A glutamate, flanked by a leucine and a pair of phenylalanines, marked one strand of the target, a cytosolic fatty-acid binding domain-containing protein from Euthyneura.

Target sequence: MDNFYGSWKVQLDKTVGVAEVGKLFGWTEEKQQQISSLDYTLLIEASGDKTRCFLDYGAISLEFFFKLGEPFDYTGADGTQAKCTVVLDGGRLVESYVSDAGPKWQTERALNGSTMTATTTFEGADVKCIQVLVKV

Starting 67-residue minibinder: GSKVEIEVESPNALVRFTLEALDGMEIEVDEVERDGITYLRFRVNDNTTLYFKLVDDDTRIRVRRRR

Structure prediction before any mutation:
């Protein structure tokens, strides 16, 4: 887990797959525009016996806390609500999301030096979103 | 539970969404300042908080409580 601690800045010019995901799931024009232009910093740090995540999207910031393996109620910066569970699997951080509407989705985070690659996939769909973050 | 409708308008986007509290709970909303920046803070549940930045002249935030 410690390898994931720190501040990570998304490389927006390396983000791929957002338009394809939005079209597949019929996102509103507003949602697709919001997601395709998400420029943010992700802070991951220890907070007592929990992990704290703070995402700074500019006008909106999201803070949440979790323990590995324990489900928690997640609300995203776009208002999306889901039950989330985060685990370490083979040195990768795997976030699993289940909502009442739409498909289940998962974000897997892999480290290579000071680079984090976040890959989001959706149950039952042959599309994915990839984001690249660098440690700052 | 209670609902809060949020509209955020910036030069590049207009975002509207609704936050809903768990049964019997209300979403706590207050203002906080960190490093000279003022935020509206929405405590959605025990694990999740949203912050909306109030300092950008080109960003407008409208908040409305419902039922």
């Amino acid at each position: 887990m410690d390898n994931f601690y720190g501040s990570w800045k998304v490389q927006l010019d390396k983000t791929v797959g957002v338009a394809e995901v939005g079209k597949l799931f019929g996102w509103t024009e507003e949602k697709q525009q919001q997601i395709s232009s998400l420029d943010y910093t992700l802070l991951i740090e220890a907070s007592g016996d929990k992990t704290r995540c703070f995402l700074d999207y500019g006008a909106i910031s999201l803070e949440f806390f979790f323990k590995l393996g324990e489900p928690f109620d997640y609300t995203g910066a776009d208002g999306t609500q889901a039950k989330c569970t985060v685990v370490l699997d083979g040195g990768r951080l795997v976030e699993s999301y289940v909502s009442d509407a739409g498909p289940k989705w998962q974000t897997e985070r892999a480290l290579n030096g000071s680079t984090m690659t976040a890959t989001t996939t959706f149950e039952g769909a042959d599309v994915k979103c990839i984001q690249v973050l660098v440690k700052v | 539970g209670s609902k809060v409708e949020i509209e955020v308008e910036s030069p590049n986007a207009l975002v509207r969404f609704t936050l809903e509290a768990l049964d019997g709970m209300e979403i706590e909303v207050d203002e906080v300042e960190r490093d000279g920046i003022t935020y509206l803070r929405f405590r959605v549940n025990d694990n999740t908080t949203l912050y909306f930045k109030l300092v950008d002249d080109d960003t407008r935030i409208r908040v409305r409580r419902r039922r």

All structures and binding effects here were computed, and would need experiments to confirm them.

Modeling suggested that the first mutant, with binder substitutions Arg16→Pro, Arg34→Lys, Asn47→Asp and Tyr51→Arg, loosened binding relative to the start. Neither design docked convincingly, so contacts could not explain this. Proline may have disturbed helix 1, but strand 2, a loop and strand 4 changed too.

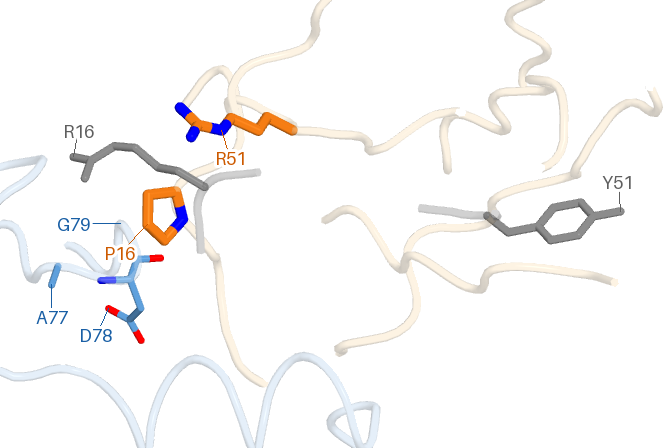
Tyr51→Arg and Arg16→Pro (old side chains gray, new orange) with target Ala77, Asp78 and Gly79 (blue), the old binder laid onto the new pose. Throughout, dashed lines are the polar contacts of just the one model drawn; only those that persist from model to model count as bonds in the text.

Introducing Leu14→Phe, Phe17→Tyr, Glu20→Tyr and Asn47→Leu left predicted binding about the same. New aromatic side chains on helix 1 and a greasier loop still gave no reliable placement, so the starting design stayed.

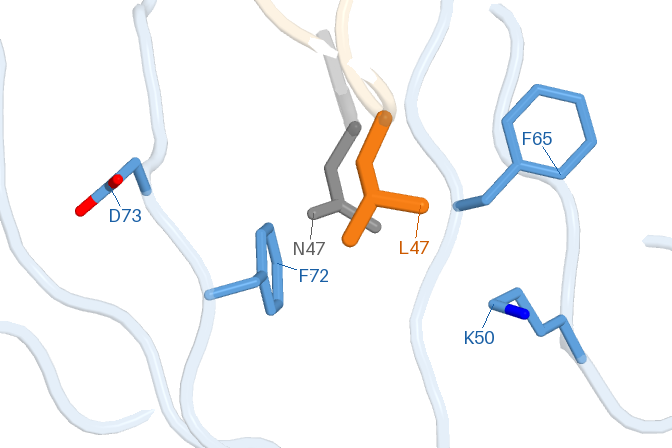
Asn47→Leu near target Phe65, Phe72 and Asp73.

Swapping in Ala13→Leu, Thr38→Pro, Asn47→Ser and Asp57→Pro made a stronger predicted binder. A defined complex emerged, in which the loop residue Ser47 paired its backbone with target Phe65 and rested against target Phe72. Leu13, in helix 1, grazed target Gln34, while the prolines, in strand 3 and a loop, made no lasting contact. No single substitution could be credited, and all four were carried forward.

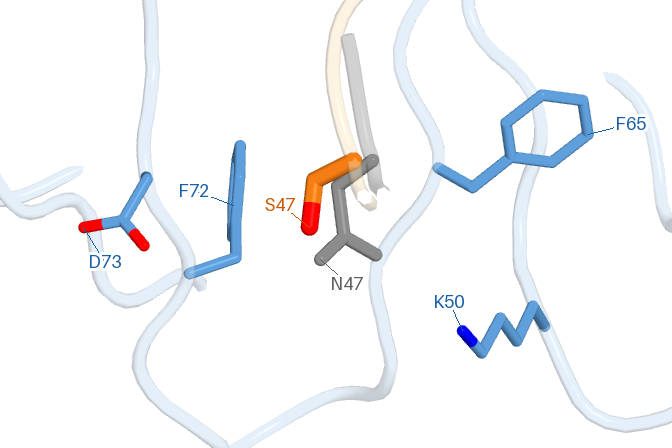
Asn47→Ser near target Phe65, Phe72 and Asp73.

Next came Leu19→Ser, Asn45→Lys, Thr48→Leu and Lys53→Leu, predicted to reduce binding greatly. Asn45 and Thr48, on strands 3 and 4, had hydrogen-bonded to the backbone of target Asp73. Lys53 had paired with target Ala59, and helical Leu19 had brushed target Thr75 and Gly79. The mutant had no dependable pose, perhaps partly because small polar side chains suited that stretch of backbone better than lysine or leucine.

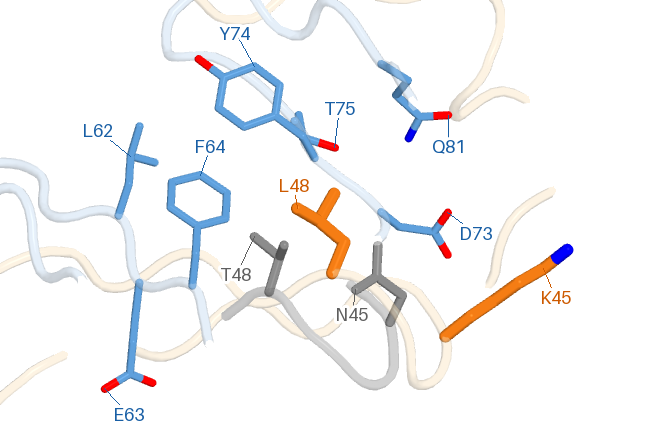
Thr48→Leu and Asn45→Lys with target Phe64, Asp73 and Thr75.

With Leu22→Ile, Asn45→Asp, Tyr51→Trp and Phe52→Tyr, computed affinity fell below that of the best design so far. On strand 4, Tyr51 had lain against target Phe54 and hydrogen-bonded to target Glu63, while Phe52 had covered target Ile60. Leu22 had only skimmed target Asp73. Docking became uncertain; bulkier rings, or a new acid beside Asp73, were plausible causes.

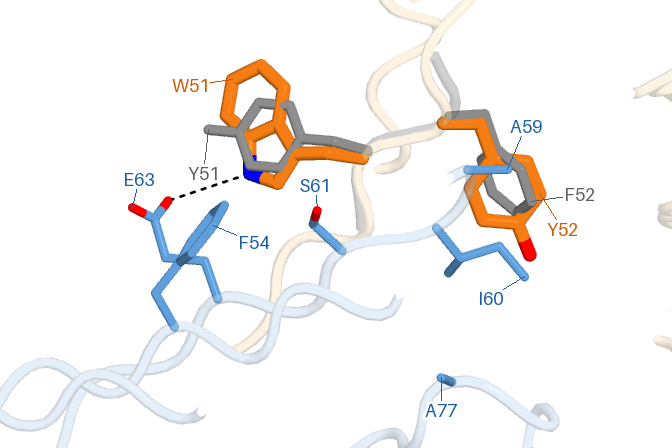
Tyr51→Trp and Phe52→Tyr with target Phe54, Ile60 and Glu63.

The modeled complex suggested that Arg34→Ser alone did not appreciably change binding. On strand 2, the arginine had leaned on target Phe54 but sat near the positive target Arg52. Serine removed both the packing and the repulsion, which may have canceled out. It was not kept.

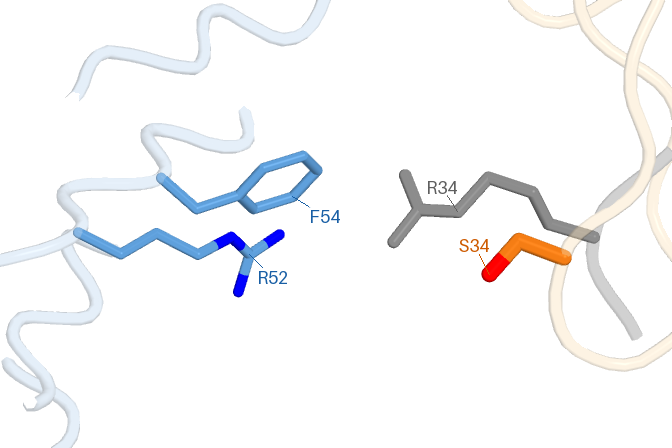
Arg34→Ser with target Arg52 and Phe54.

Introducing Leu19→Ile, Arg34→Leu, Asn45→Leu and Tyr51→Gln lowered predicted binding sharply, leaving no trustworthy pose. Leucine's side chain could not reproduce Asn45's hydrogen bond to target Asp73, and glutamine had no ring to lay on target Phe54. Either loss might have mattered.

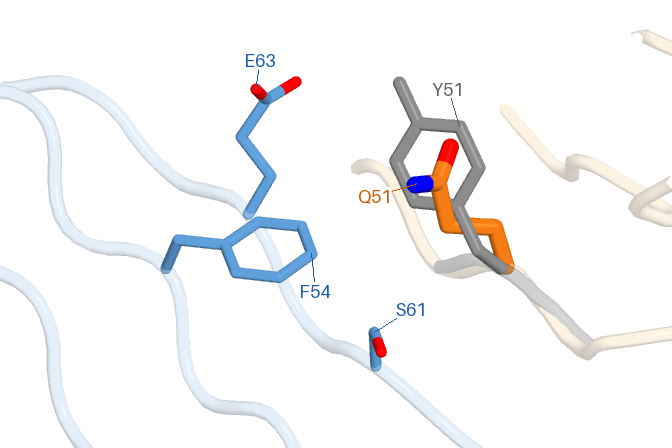
Tyr51→Gln with target Phe54, Ser61 and Glu63, the mutant laid onto the earlier design's pose.

Swapping in Leu13→Tyr, Glu20→Leu, Arg34→Lys and Tyr51→Ile gave a weaker predicted binder. It could not be placed reliably, so the fate of Glu20's backbone hydrogen bond to target Gln81 was unclear. Isoleucine generally suits strands, but lacked the ring and hydroxyl that Tyr51 had offered target Phe54 and Glu63.

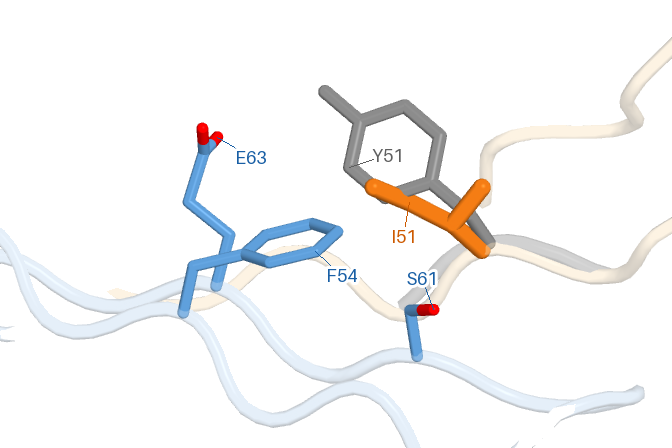
Tyr51→Ile with target Phe54, Ser61 and Glu63.

For Asn45→Tyr alone, the prediction was greatly reduced binding. Asparagine had nestled against target Asp73 and bonded to its backbone, and this one substitution was enough to lose the defined pose. The site probably favored a compact, neutral amide, consistent with the earlier mutants carrying lysine, aspartate or leucine there.

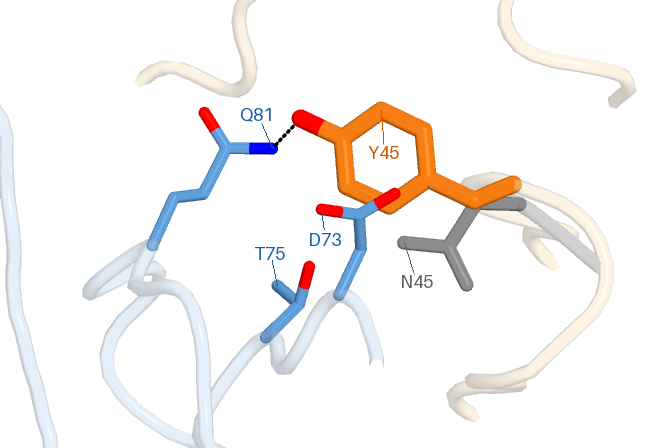
Asn45→Tyr with target Asp73, Thr75 and Gln81.

With Thr18→Ala, computed affinity rose far above that of the best design so far. Threonine in helix 1 had scarcely reached target Gly79, whereas alanine settled against target Asp78. Binder Leu13 also gained contact with target Glu30, and binder Leu14 with target Leu38 and Tyr57. Alanine is small and favors helices, so it probably let the helix seat more closely. It was carried forward.

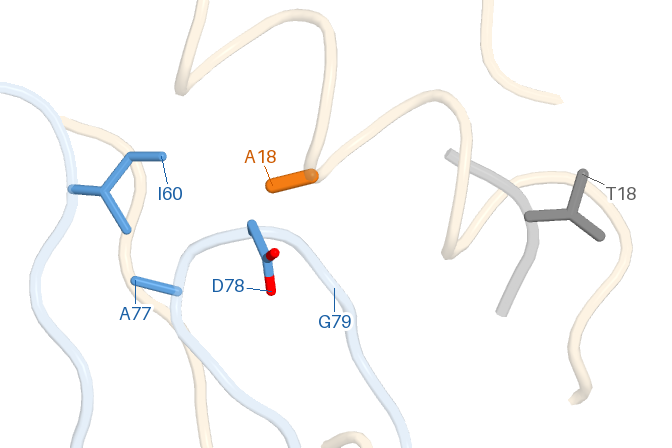
Thr18→Ala with target Ala77, Asp78 and Gly79, the old binder laid onto the new pose.

The model suggested that Arg60→Val left binding essentially unchanged. Neither side chain at this strand 5 position engaged the target steadily, and arginine stayed.

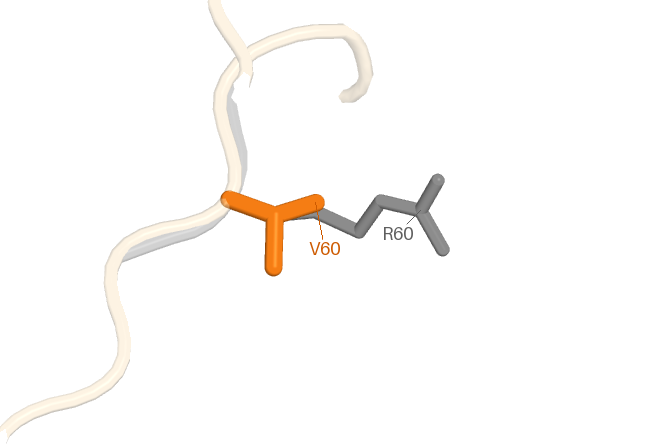
Arg60→Val, with no target residue close enough to draw.

Introducing Val8→Ile, Arg16→Lys, Ala18→Val and Ser47→Asn lowered predicted binding steeply. Positions 8, in strand 1, and 16 stayed out of contact, and Asn47 added a hydrogen bond to target Phe65. Val18 reached target Ile60 and Ala77, but binder Leu14, Val44 and Asn45 lost their packing against target Asp78, Thr75 and Asp73, respectively. Valine, branched like threonine, may have wedged the surfaces apart.

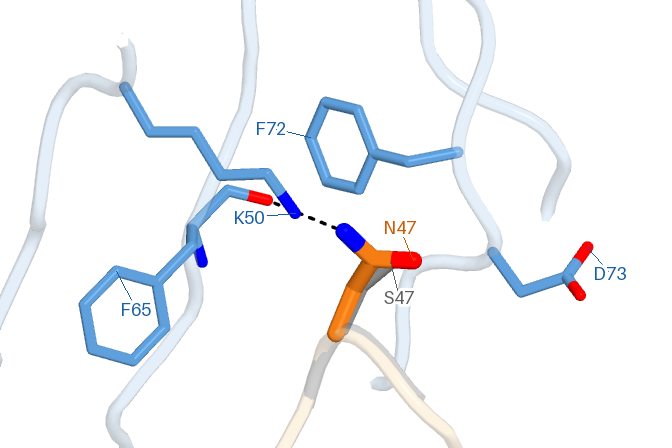
Ser47→Asn near target Phe65, Phe72 and Asp73.

Swapping in Arg16→Asp, Ala18→His, Thr49→Met and Tyr51→Met produced a much weaker predicted binder. Asp16 made no steady contact. Both methionines preserved strand 4's backbone pairing, but Tyr51's hydrogen bond to target Glu63 disappeared. His18 found new partners, including the backbones of target Gly76 and Ala77, while binder Leu14 lost target Ala77 and Asp78, and Val15 lost target Ile60. A larger residue 18 again seemed to gain contacts at its neighbors' expense.

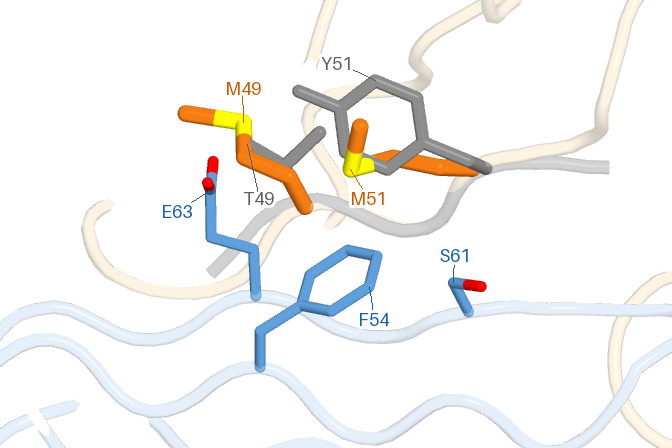
Tyr51→Met and Thr49→Met with target Phe54, Ser61 and Glu63.

Next came Leu13→Ser, Leu22→Ala, Arg34→Ser and Tyr51→Phe, predicted to reduce binding severely. The first three positions lost contact with the target, and Phe51 kept only its backbone bond to target Ser61. The binder shifted, and its Leu14 left target Leu38, Tyr57 and Ile60. Since Arg34→Ser had been neutral earlier, the trimmed helix leucines or the missing tyrosine hydroxyl were likelier causes.

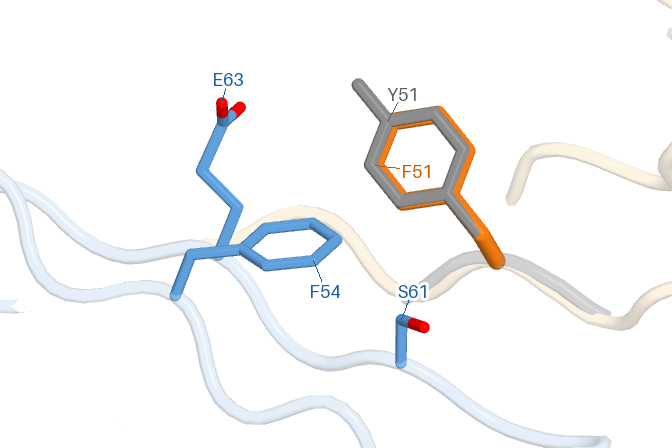
Tyr51→Phe with target Phe54, Ser61 and Glu63.

With Glu26→Asp, computed affinity was neither clearly raised nor lowered. This loop position kept its charge and remained out of contact, and the substitution was dropped.

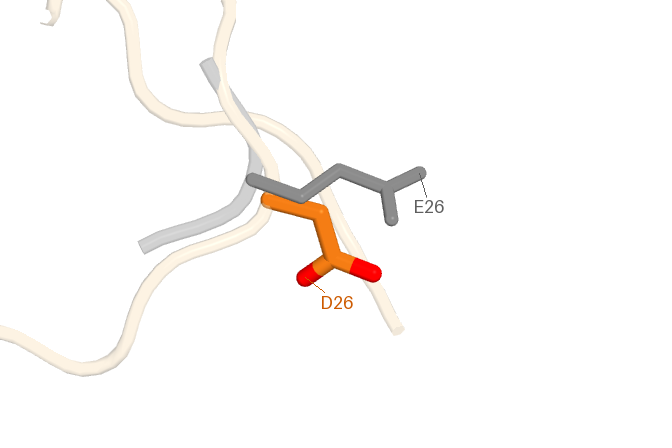
Glu26→Asp, with no target residue near enough to show.

The modeled complex suggested that Lys53→Arg made little difference to binding. Arginine retained the backbone pairing with target Ala59 and also touched target Gly58, while binder Leu13 gained contacts with target Lys31 and Gln34. The backbone bond, available to either residue, may have been what counted. Lysine stayed.

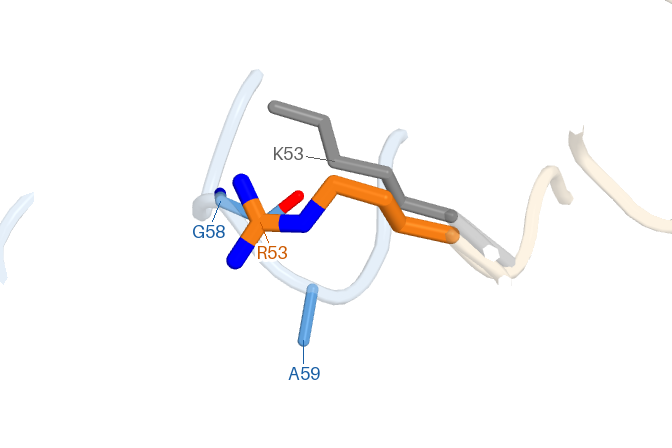
Lys53→Arg with target Gly58 and Ala59.

Introducing Phe17→Glu, Glu20→Lys, Glu28→Asp and Arg34→Leu raised predicted binding. In helix 1, Phe17 had rested on target Lys31 and Asp78. Glutamate kept the Lys31 contact and added a salt bridge to it, though close to the negative Asp78. Binder Arg16 formed another bridge with target Glu30, and Leu13 engaged target Lys31 and Gln34. Leu34 only brushed target Phe54 but removed the like charge near target Arg52; Lys20 and the loop residue Asp28 had no steady partners. Better charge matching plausibly outweighed some packing lost by binder Leu14 and Thr48, although no substitution was tested alone. All four were kept.

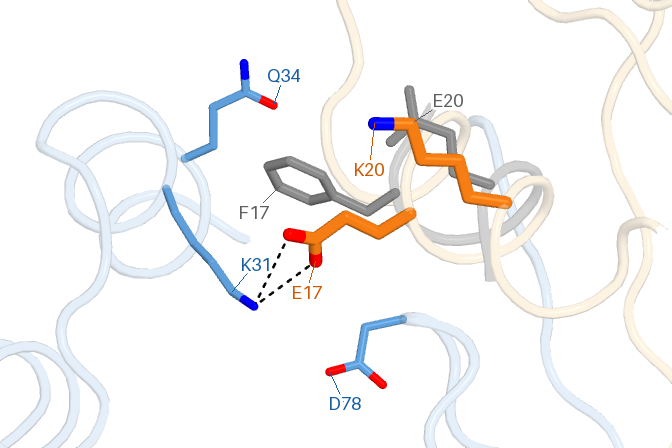
Phe17→Glu and Glu20→Lys with target Lys31, Gln34 and Asp78.

Swapping in Ser10→Ala, Glu17→Phe, Ala18→Thr and Ser47→Asn left a far weaker predicted binder. Loop position 10 had no stable contact, and Asn47 again added a bond to target Phe65. However, the salt bridge to target Lys31 vanished, Thr18 merely grazed target Gly79, and binder Leu13 and Leu14 lost contacts. The result fitted the earlier preference for alanine at 18, without isolating it.

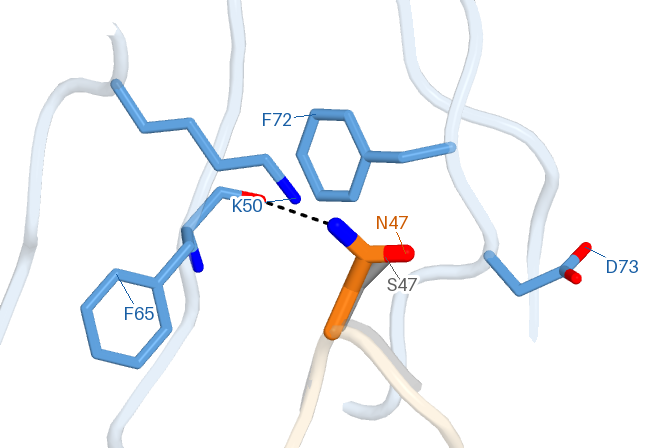
Ser47→Asn with target Lys50, Phe65, Phe72 and Asp73.

The best design overall, predicted to bind far better than the start, carried Ala13→Leu, Phe17→Glu, Thr18→Ala, Glu20→Lys, Glu28→Asp, Arg34→Leu, Thr38→Pro, Asn47→Ser and Asp57→Pro.

Final sequence: GSKVEIEVESPNLLVREALKALDGMEIDVDEVELDGIPYLRFRVNDSTTLYFKLVDPDTRIRVRRRR

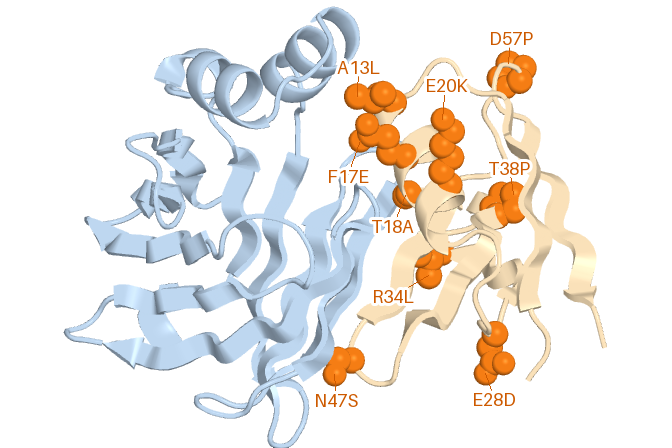
The final complex, target pale blue and binder pale orange, with side chains that differ from the start as orange spheres.

The predictions favored a binder that extended the target's sheet, with Ser47, Thr49, Tyr51 and Lys53 pairing backbones with target Phe65, Glu63, Ser61 and Ala59. Around that seam they favored compact, polar Asn45 and Thr48 beside target Asp73, a ring with a hydroxyl at 51 for target Phe54 and Glu63, and hydrophobic Leu50 and Phe52 against target Leu62 and Ile60. On the binder's helix, they favored leucines at 13 and 14, a small alanine at 18 against target Asp78, and Arg16 and Glu17 opposite target Glu30 and Lys31. The clearest things to avoid were tyrosine at 45 and threonine at 18, each isolated by a single substitution. Combined mutants also argued against other replacements at those positions, and against giving up Tyr51.